The target was an adenylate and guanylate cyclase catalytic domain-containing protein from Bradyrhizobium.

Target sequence: MRVERRLTAILAADVASYSRLMHNDEEATHAKLMGLLADGVEPAIAEHGGRIVKNTGDGFLVEFSSAVEAVRAAMKFQARVHELTTGDPEDRRIAFRVGVNIGDVLVEPHDIFGDGVNIAARLESIAVPGGICISSAVYEQVQGKVGGKIADLGEQNLKTSTVRFEPMP

Starting binder sequence: MAELSREEEEELAREIVELYREYARRQSGGKGESVFFVVPESGESLIRLAEALARLEERRRRRRRQ

This is the structural model for those sequences.
Amino acid sequence: MRVERRLTAILAADVASYSRLMHNDEEATHAKLMGLLADGVEPAIAEHGGRIVKNTGDGFLVEFSSAVEAVRAAMKFQARVHELTTGDPEDRRIAFRVGVNIGDVLVEPHDIFGDGVNIAARLESIAVPGGICISSAVYEQVQGKVGGKIADLGEQNLKTSTVRFEPMP
Amino acid sequence: MAELSREEEEELAREIVELYREYARRQSGGKGESVFFVVPESGESLIRLAEALARLEERRRRRRRQ
Repeated sequence: MRVERRLTAILAADVASYSRLMHNDEEATHAKLMGLLADGVEPAIAEHGGRIVKNTGDGFLVEFSSAVEAVRAAMKFQARVHELTTGDPEDRRIAFRVGVNIGDVLVEPHDIFGDGVNIAARLESIAVPGGICISSAVYEQVQGKVGGKIADLGEQNLKTSTVRFEPMP
Repeated sequence: MAELSREEEEELAREIVELYREYARRQSGGKGESVFFVVPESGESLIRLAEALARLEERRRRRRRQ
């Protein structure tokens, strides 16, 4: 397999409280999640030219050629997922956390590596369920170009001194 | 049912941002890089975000008491 280094926009997402939801009702959670991915998430990513690089069941990584497209895709699928889950009880409601970064990465057909990916995952972990957090680098590229407002959350520790690649935590 | 005016949506959005900044500071704040949050445009999404923040803060308080 050839490995390619390029500057890309990285979107990391996961299901908030996945373990609790699965513990509560594994079959219902799985079925709903598959539907949300097929009807909400995947169409929005495709519309904005994203490539799903990795899917771990409860989370996924997407690359985009543009930070603007990555944020637009995230906004669209979060809105769509909100719509599709409106009738669900809060304790069973599936929501995604999303982080978006831009960075120089190594790209493979089924994986993507680099500090930029780890930062996107860290941003995702800061996001509230249904929320989208972006790095300052992404903010610089998207401000004034996407709908709505973007607010400063203050300084966050986005890095560890040693980051080992893990398929999924 | 919650039909919010434009002014009410803006006020809710400001309150959500303030609450989120405080929550984020408590969870992972410190020396680092500025992080930004994309504010939902619809009042329904804002209310849902506020509910999510309230649940996260409630879980944090329970762990502190234990």

All structures and binding outcomes described here were estimated by computation, and none was measured.

## Round 1: R48W

Owing to R48W, the complex was predicted to weaken. In the binder's second helix, Arg48 had hydrogen-bonded to the target's His82 and Thr85, despite lying near the like charge of target Arg93. Tryptophan added contact with the target's Ala95 and Gly130 but gave up those bonds, which probably mattered more. The starting design remained the running best.

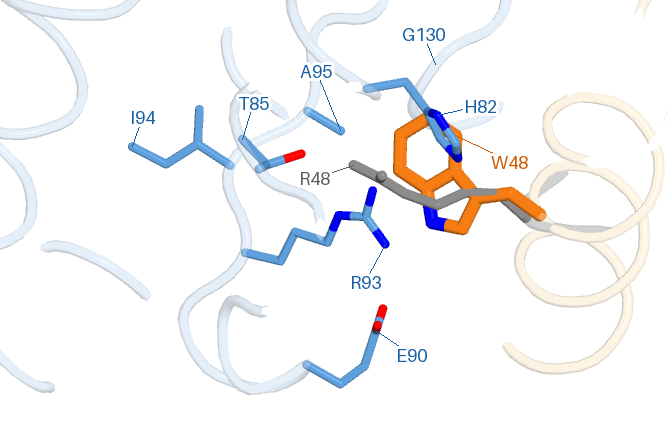
R48W beside target His82, Thr85 and Arg93, with the old side chain gray, the new one orange and the target's residues blue. These views use one predicted model apiece and draw its polar contacts as dashes; the text follows the consensus of the predictions, so the two can differ.

## Round 2: F37V

Carrying F37V, the binder was expected to bind worse than the running best. Valine preserved this strand position's backbone bond to target Ala151 and its contact with target Leu153. However, binder Tyr20 lost its hold on the target's Ile126 and Ala127, suggesting that the phenyl ring had supported neighboring contacts. The mutation was dropped.

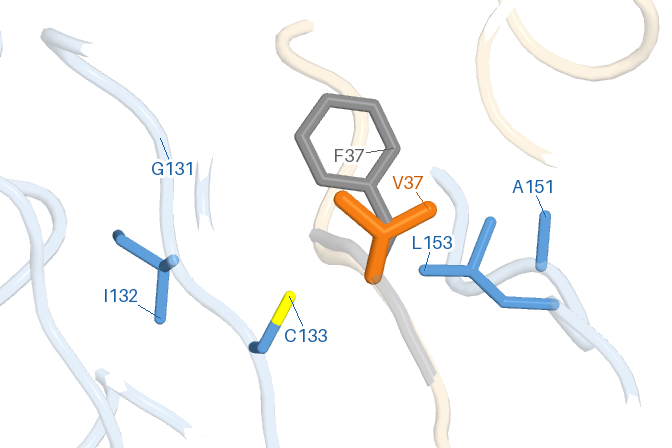
F37V near target Ala151 and Leu153.

## Round 3: L49V

L49V yielded a binder predicted to grip the target more firmly than the running best. In the second helix, Leu49 had only grazed the target's Val128 and Pro129, and valine brushed Gly130 and Gly131 as well. Elsewhere, binder Glu41 gained contact with target Met75, while contacts around target residues 156 to 158 were reshuffled. The smaller side chain may have let the helix settle, though the contacts offered no clear explanation. This became the running best.

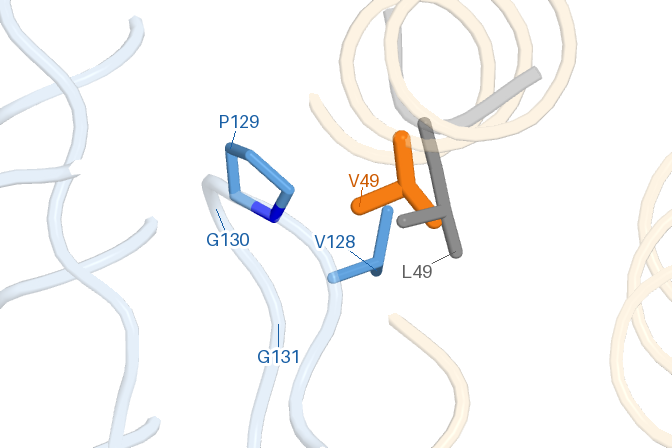
L49V beside target Val128, Pro129, Gly130 and Gly131.

## Round 4: S28T+R48W

The computed reading of S28T+R48W was a probable loss in affinity. In the binder's loop, Thr28 kept serine's hydrogen bond to target Gln156 and also reached the target's Ile126 and Asn157. Trp48 again forfeited the bonds to target His82 and Thr85, and binder Glu44 and Ser45 lost theirs to target Thr86 and His82. The loss echoed round 1, although threonine's share could not be separated. Neither mutation was kept.

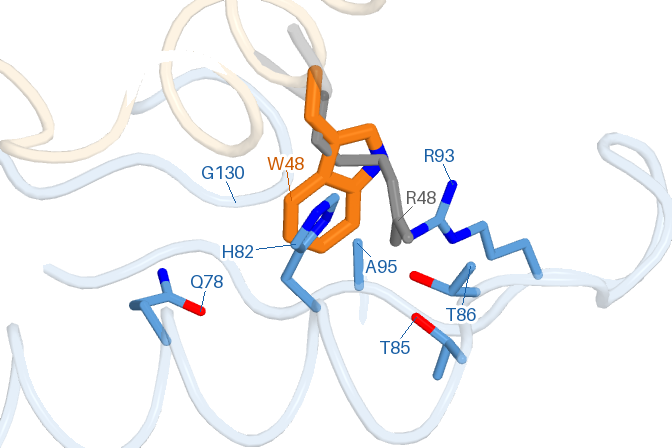
R48W among target His82, Thr85, Thr86 and Arg93.

## Round 5: E33K+R48F

Against the running best, E33K+R48F was predicted to make a poorer binder. Reversing the charge at loop position 33 left its backbone bond to target Gln156 intact. Phe48 behaved like tryptophan, lying against target His82 and Arg93 without hydrogen bonds, and the bonds from binder Glu44 and Ser45 vanished again. Position 48 was the likelier cause, but the pair was tested, and discarded, together.

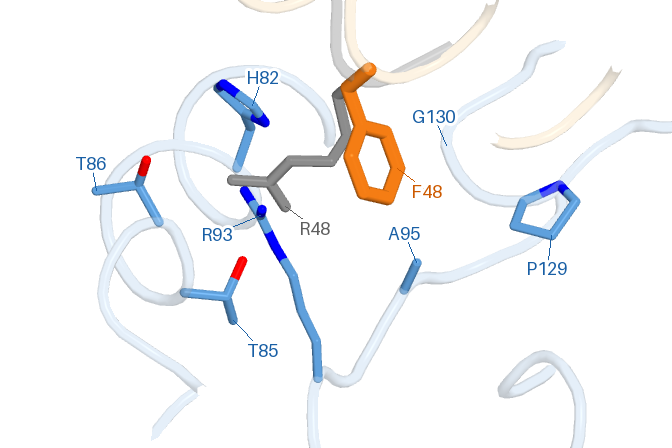
R48F near target His82, Thr85, Thr86 and Arg93.

## Round 6: F37V

Owing to F37V, now combined with Val49, the modelled complex weakened greatly. Valine again maintained contact with the target's Ala151 and Leu153, and only the bond from binder Ala24 to target Gln156 disappeared. So small a change did not explain so large a loss, but phenylalanine had now been preferred in both backgrounds, and it stayed.

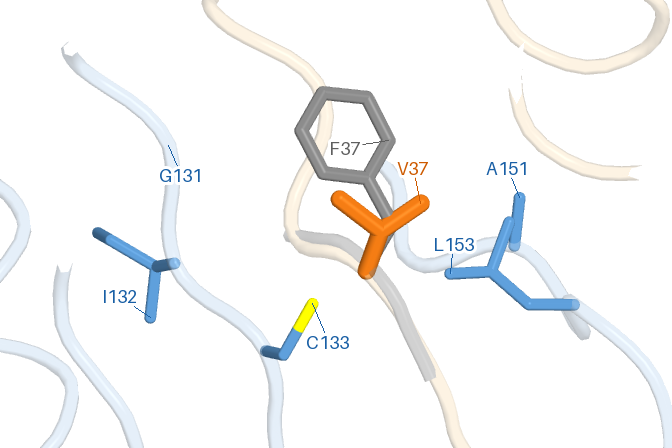
F37V with target Cys133, Ala151 and Leu153.

## Round 7: V35E+S45L

Carrying V35E+S45L, the binder was predicted to bind far worse than the running best. On the binder's strand, Val35 had nestled among the target's Leu123, Cys133, Gln156 and Leu158. Glutamate retained only Leu123 of these and lost a backbone bond to target Gly154, while the adjoining binder loop lost its bonds to Gln156. In the second helix, Leu45 could not reproduce serine's hydrogen bond to target His82. A charge in a largely nonpolar site and a missing polar bond could each have contributed, and both mutations were dropped.

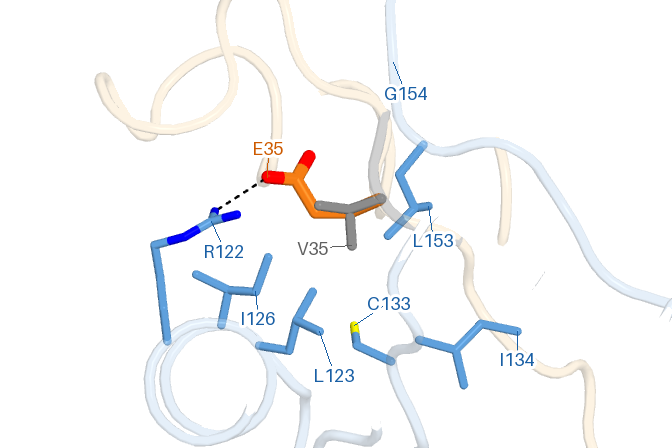
V35E among target Leu123, Ile126, Cys133 and Leu153.

## Round 8: A52N

A52N yielded a binder expected to grip the target about as firmly as the running best. Ala52, in the second helix, had rested against target Pro129. Asparagine kept that contact and added a hydrogen bond to the proline's backbone, which may only have repaid the cost of shedding water from the amide. Alanine was retained.

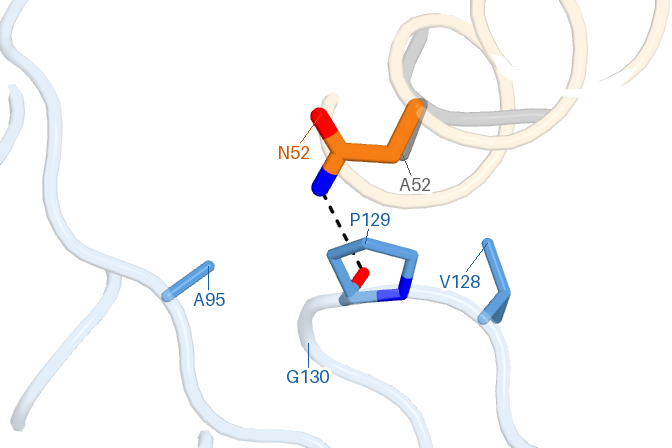
A52N beside target Val128, Pro129 and Gly130.

## Round 9: S34P

The computed reading of S34P was probably no real difference. Serine and proline alike only skimmed the target around Ser136 and Glu155, and binder Arg21 gained contact with target Asp152. This strand position seemed to contribute little directly, and the running best stood.

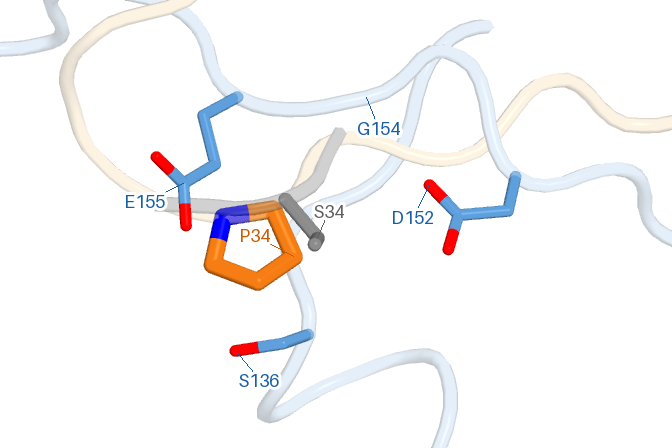
S34P near target Ser136, Asp152, Gly154 and Glu155.

## Round 10: E44N+R48H

Against the running best, E44N+R48H was predicted to make a better binder. Asn44, in the second helix, preserved glutamate's hydrogen bond to target Thr86. His48 kept the bond to the backbone of target His82, leaned on Thr85 and bonded to Thr86 instead. A mostly neutral imidazole plausibly relieved repulsion from target Arg93 while retaining polar bonds that tryptophan and phenylalanine had lost. Neither mutation could be credited alone, and both entered the running best.

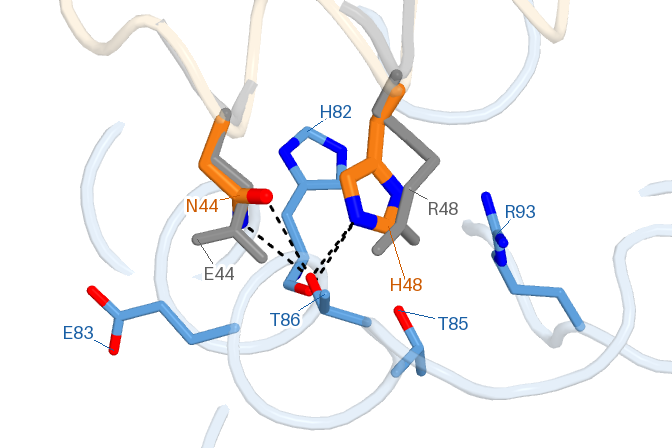
E44N+R48H facing target His82, Thr85, Thr86 and Arg93.

## Round 11: S28T+H48F

Owing to S28T+H48F, the complex was predicted to weaken sharply. Binder Thr28 made broader contact, including the target's Arg122, Ile126 and Asn157. Phe48, however, lost histidine's bonds to target His82 and Thr86, and binder Asn44 also let go of Thr86. The extra contact evidently did not compensate, although either mutation might have done harm. Both were set aside.

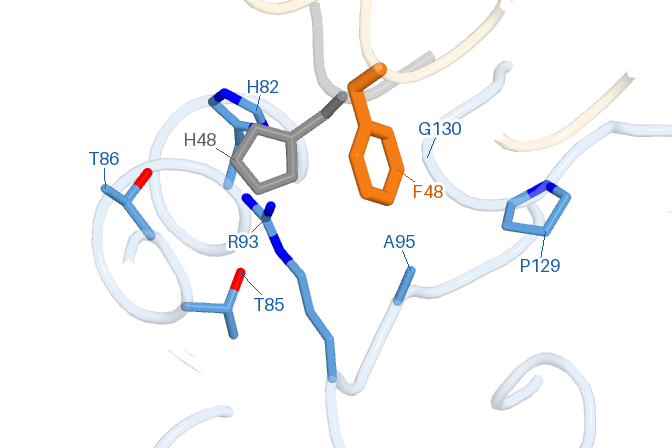
H48F near target His82, Thr85, Thr86 and Arg93.

## Round 12: N44I

Carrying N44I, the binder was expected to bind far worse than the running best. Isoleucine could not hydrogen-bond to target Thr86 and found no lasting contact. The binder shifted on the target: its Tyr20 lost the backbone bonds to target Ile126 and Val128, and its Tyr23 moved against that stretch. A polar residue at 44 thus appeared to help position the whole binder, and asparagine stayed.

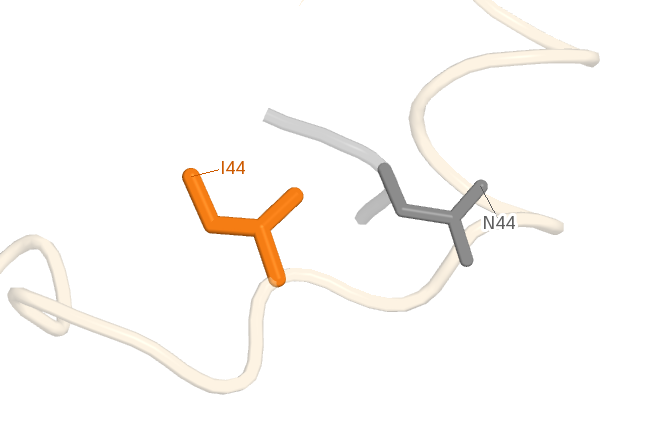
N44I, with the old binder laid onto the new pose and no target residue near enough to be drawn.

## Round 13: E33P

E33P yielded a binder predicted to grip the target more firmly than the running best. Proline kept the backbone bond to target Gln156 and added contact with Leu158. Binder Ser28 and Gly30 gained backbone bonds to target Asn157 and Glu155, respectively, while binder Ala24 traded its bond to Gln156 for contact with Leu153. Proline's restricted backbone may have held the loop in a shape suited to this target segment. The mutation joined the running best.

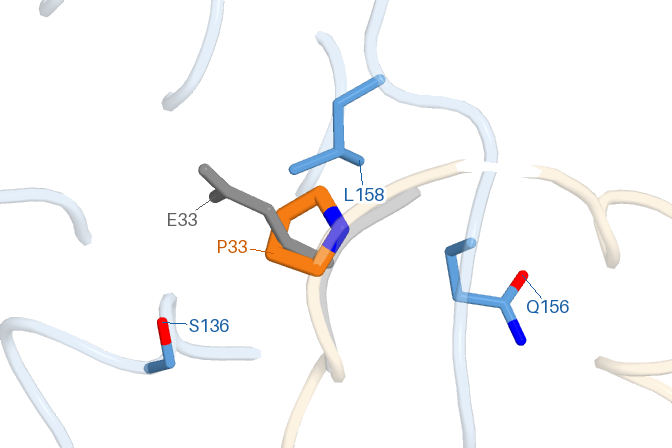
E33P beside target Gln156 and Leu158.

## Round 14: H48W

The computed reading of H48W was a probable large loss in affinity. Tryptophan touched the target's His82, Thr86 and Arg93 but made none of histidine's hydrogen bonds, and binder Asn44 lost its bond to Thr86. An aromatic ring alone seemed insufficient here, and histidine was retained.

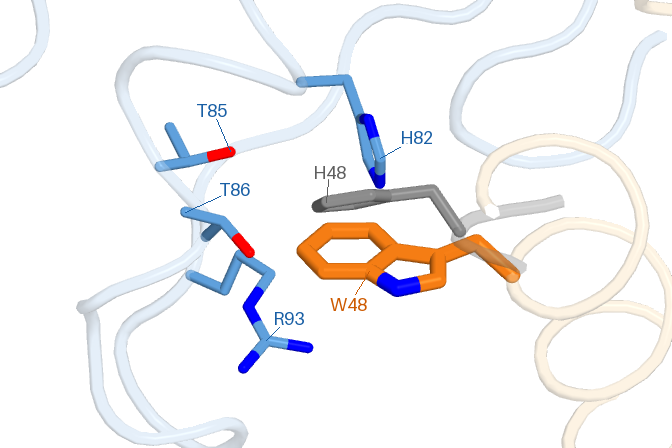
H48W among target His82, Thr85, Thr86 and Arg93.

## Round 15: S45Q

Against the running best, S45Q was predicted to make a poorer binder. Glutamine reached target Ala79 but lost serine's hydrogen bond to His82, and binder Asn44 and His48 lost bonds to target Thr86 and His82, respectively. As with leucine earlier, the longer side chain may have fitted poorly between the helices. Serine stayed.

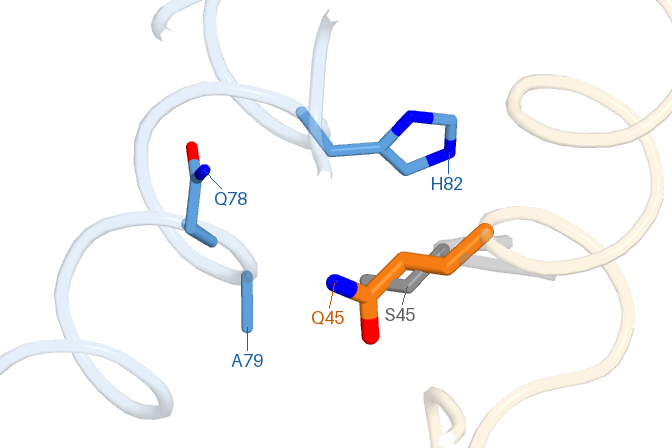
S45Q near target Gln78, Ala79 and His82.

## Round 16: L56Q

Owing to L56Q, the modelled complex weakened markedly. In the second helix, Leu56 had covered the target's Val128 and Pro129, whereas glutamine touched only Pro129. Further along, binder Asn44 and Ser45 lost their hydrogen bonds. A polar amide probably suited this hydrophobic patch poorly and loosened the helix, so leucine was kept.

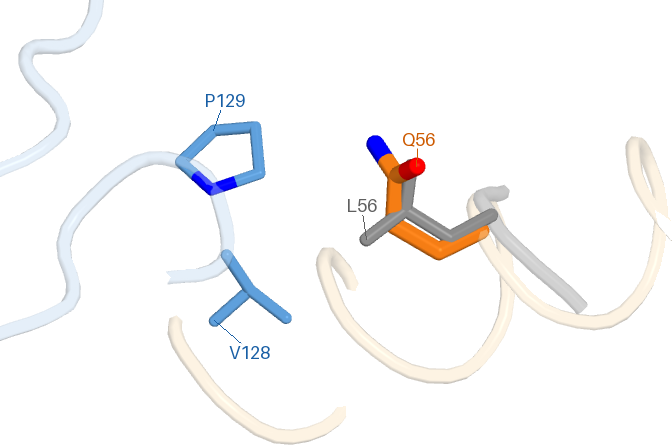
L56Q beside target Val128 and Pro129.

## Round 17: S28T

Carrying S28T alone, the binder was predicted to bind far worse than the running best. Threonine still bonded to target Gln156 and Asn157, but serine's contact with Ile126 and its backbone pairing with Asn157 disappeared. So did the bonds from binder Gly30 to target Glu155 and from binder Asn44 to target Thr86. The branched side chain may have reshaped the loop, and might also have contributed to the losses in rounds 4 and 11. It was not adopted.

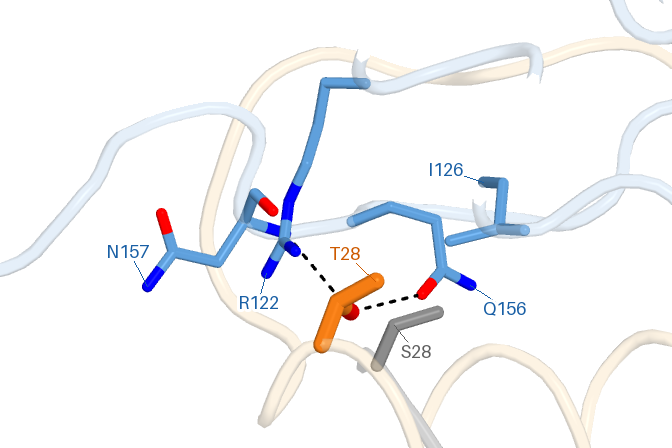
S28T near target Arg122, Ile126, Gln156 and Asn157.

## What the predictions favored

The best design overall came from round 13 and carried E33P+E44N+R48H+L49V. It was predicted to bind far better than the starting design, with a confidently modelled interface.

Final binder sequence: MAELSREEEEELAREIVELYREYARRQSGGKGPSVFFVVPESGNSLIHVAEALARLEERRRRRRRQ

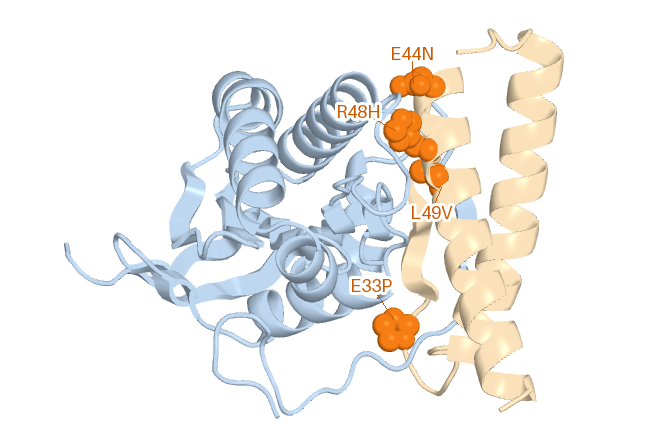
The final complex, with the target pale blue, the binder pale orange and the side chains that differ from the start as orange spheres.

The predictions favored a binder whose residues 35 to 39 paired with the target's strands through backbone bonds, with nonpolar side chains at Val35, Phe36, Phe37 and Val38. Binder Tyr20 and Arg21, never mutated, bonded to the target backbone from the first helix. The binder's loop did best with a small serine at 28 and proline at 33, facing target residues 155 to 158.

On the binder's second helix, the predictions favored compact hydrogen-bonding side chains, Asn44, Ser45 and His48, opposite target His82, Thr85 and Thr86. Beside target Val128 and Pro129, they favored nonpolar Val49 and Leu56. Binder positions 34 and 52 tolerated the substitutions tried.

They disfavored threonine at binder position 28, valine at 37, isoleucine at 44, longer side chains at 45, tryptophan at 48 and glutamine at 56. Glutamate at 35 and phenylalanine at 48 also looked unfavorable, though each was tried only alongside another mutation.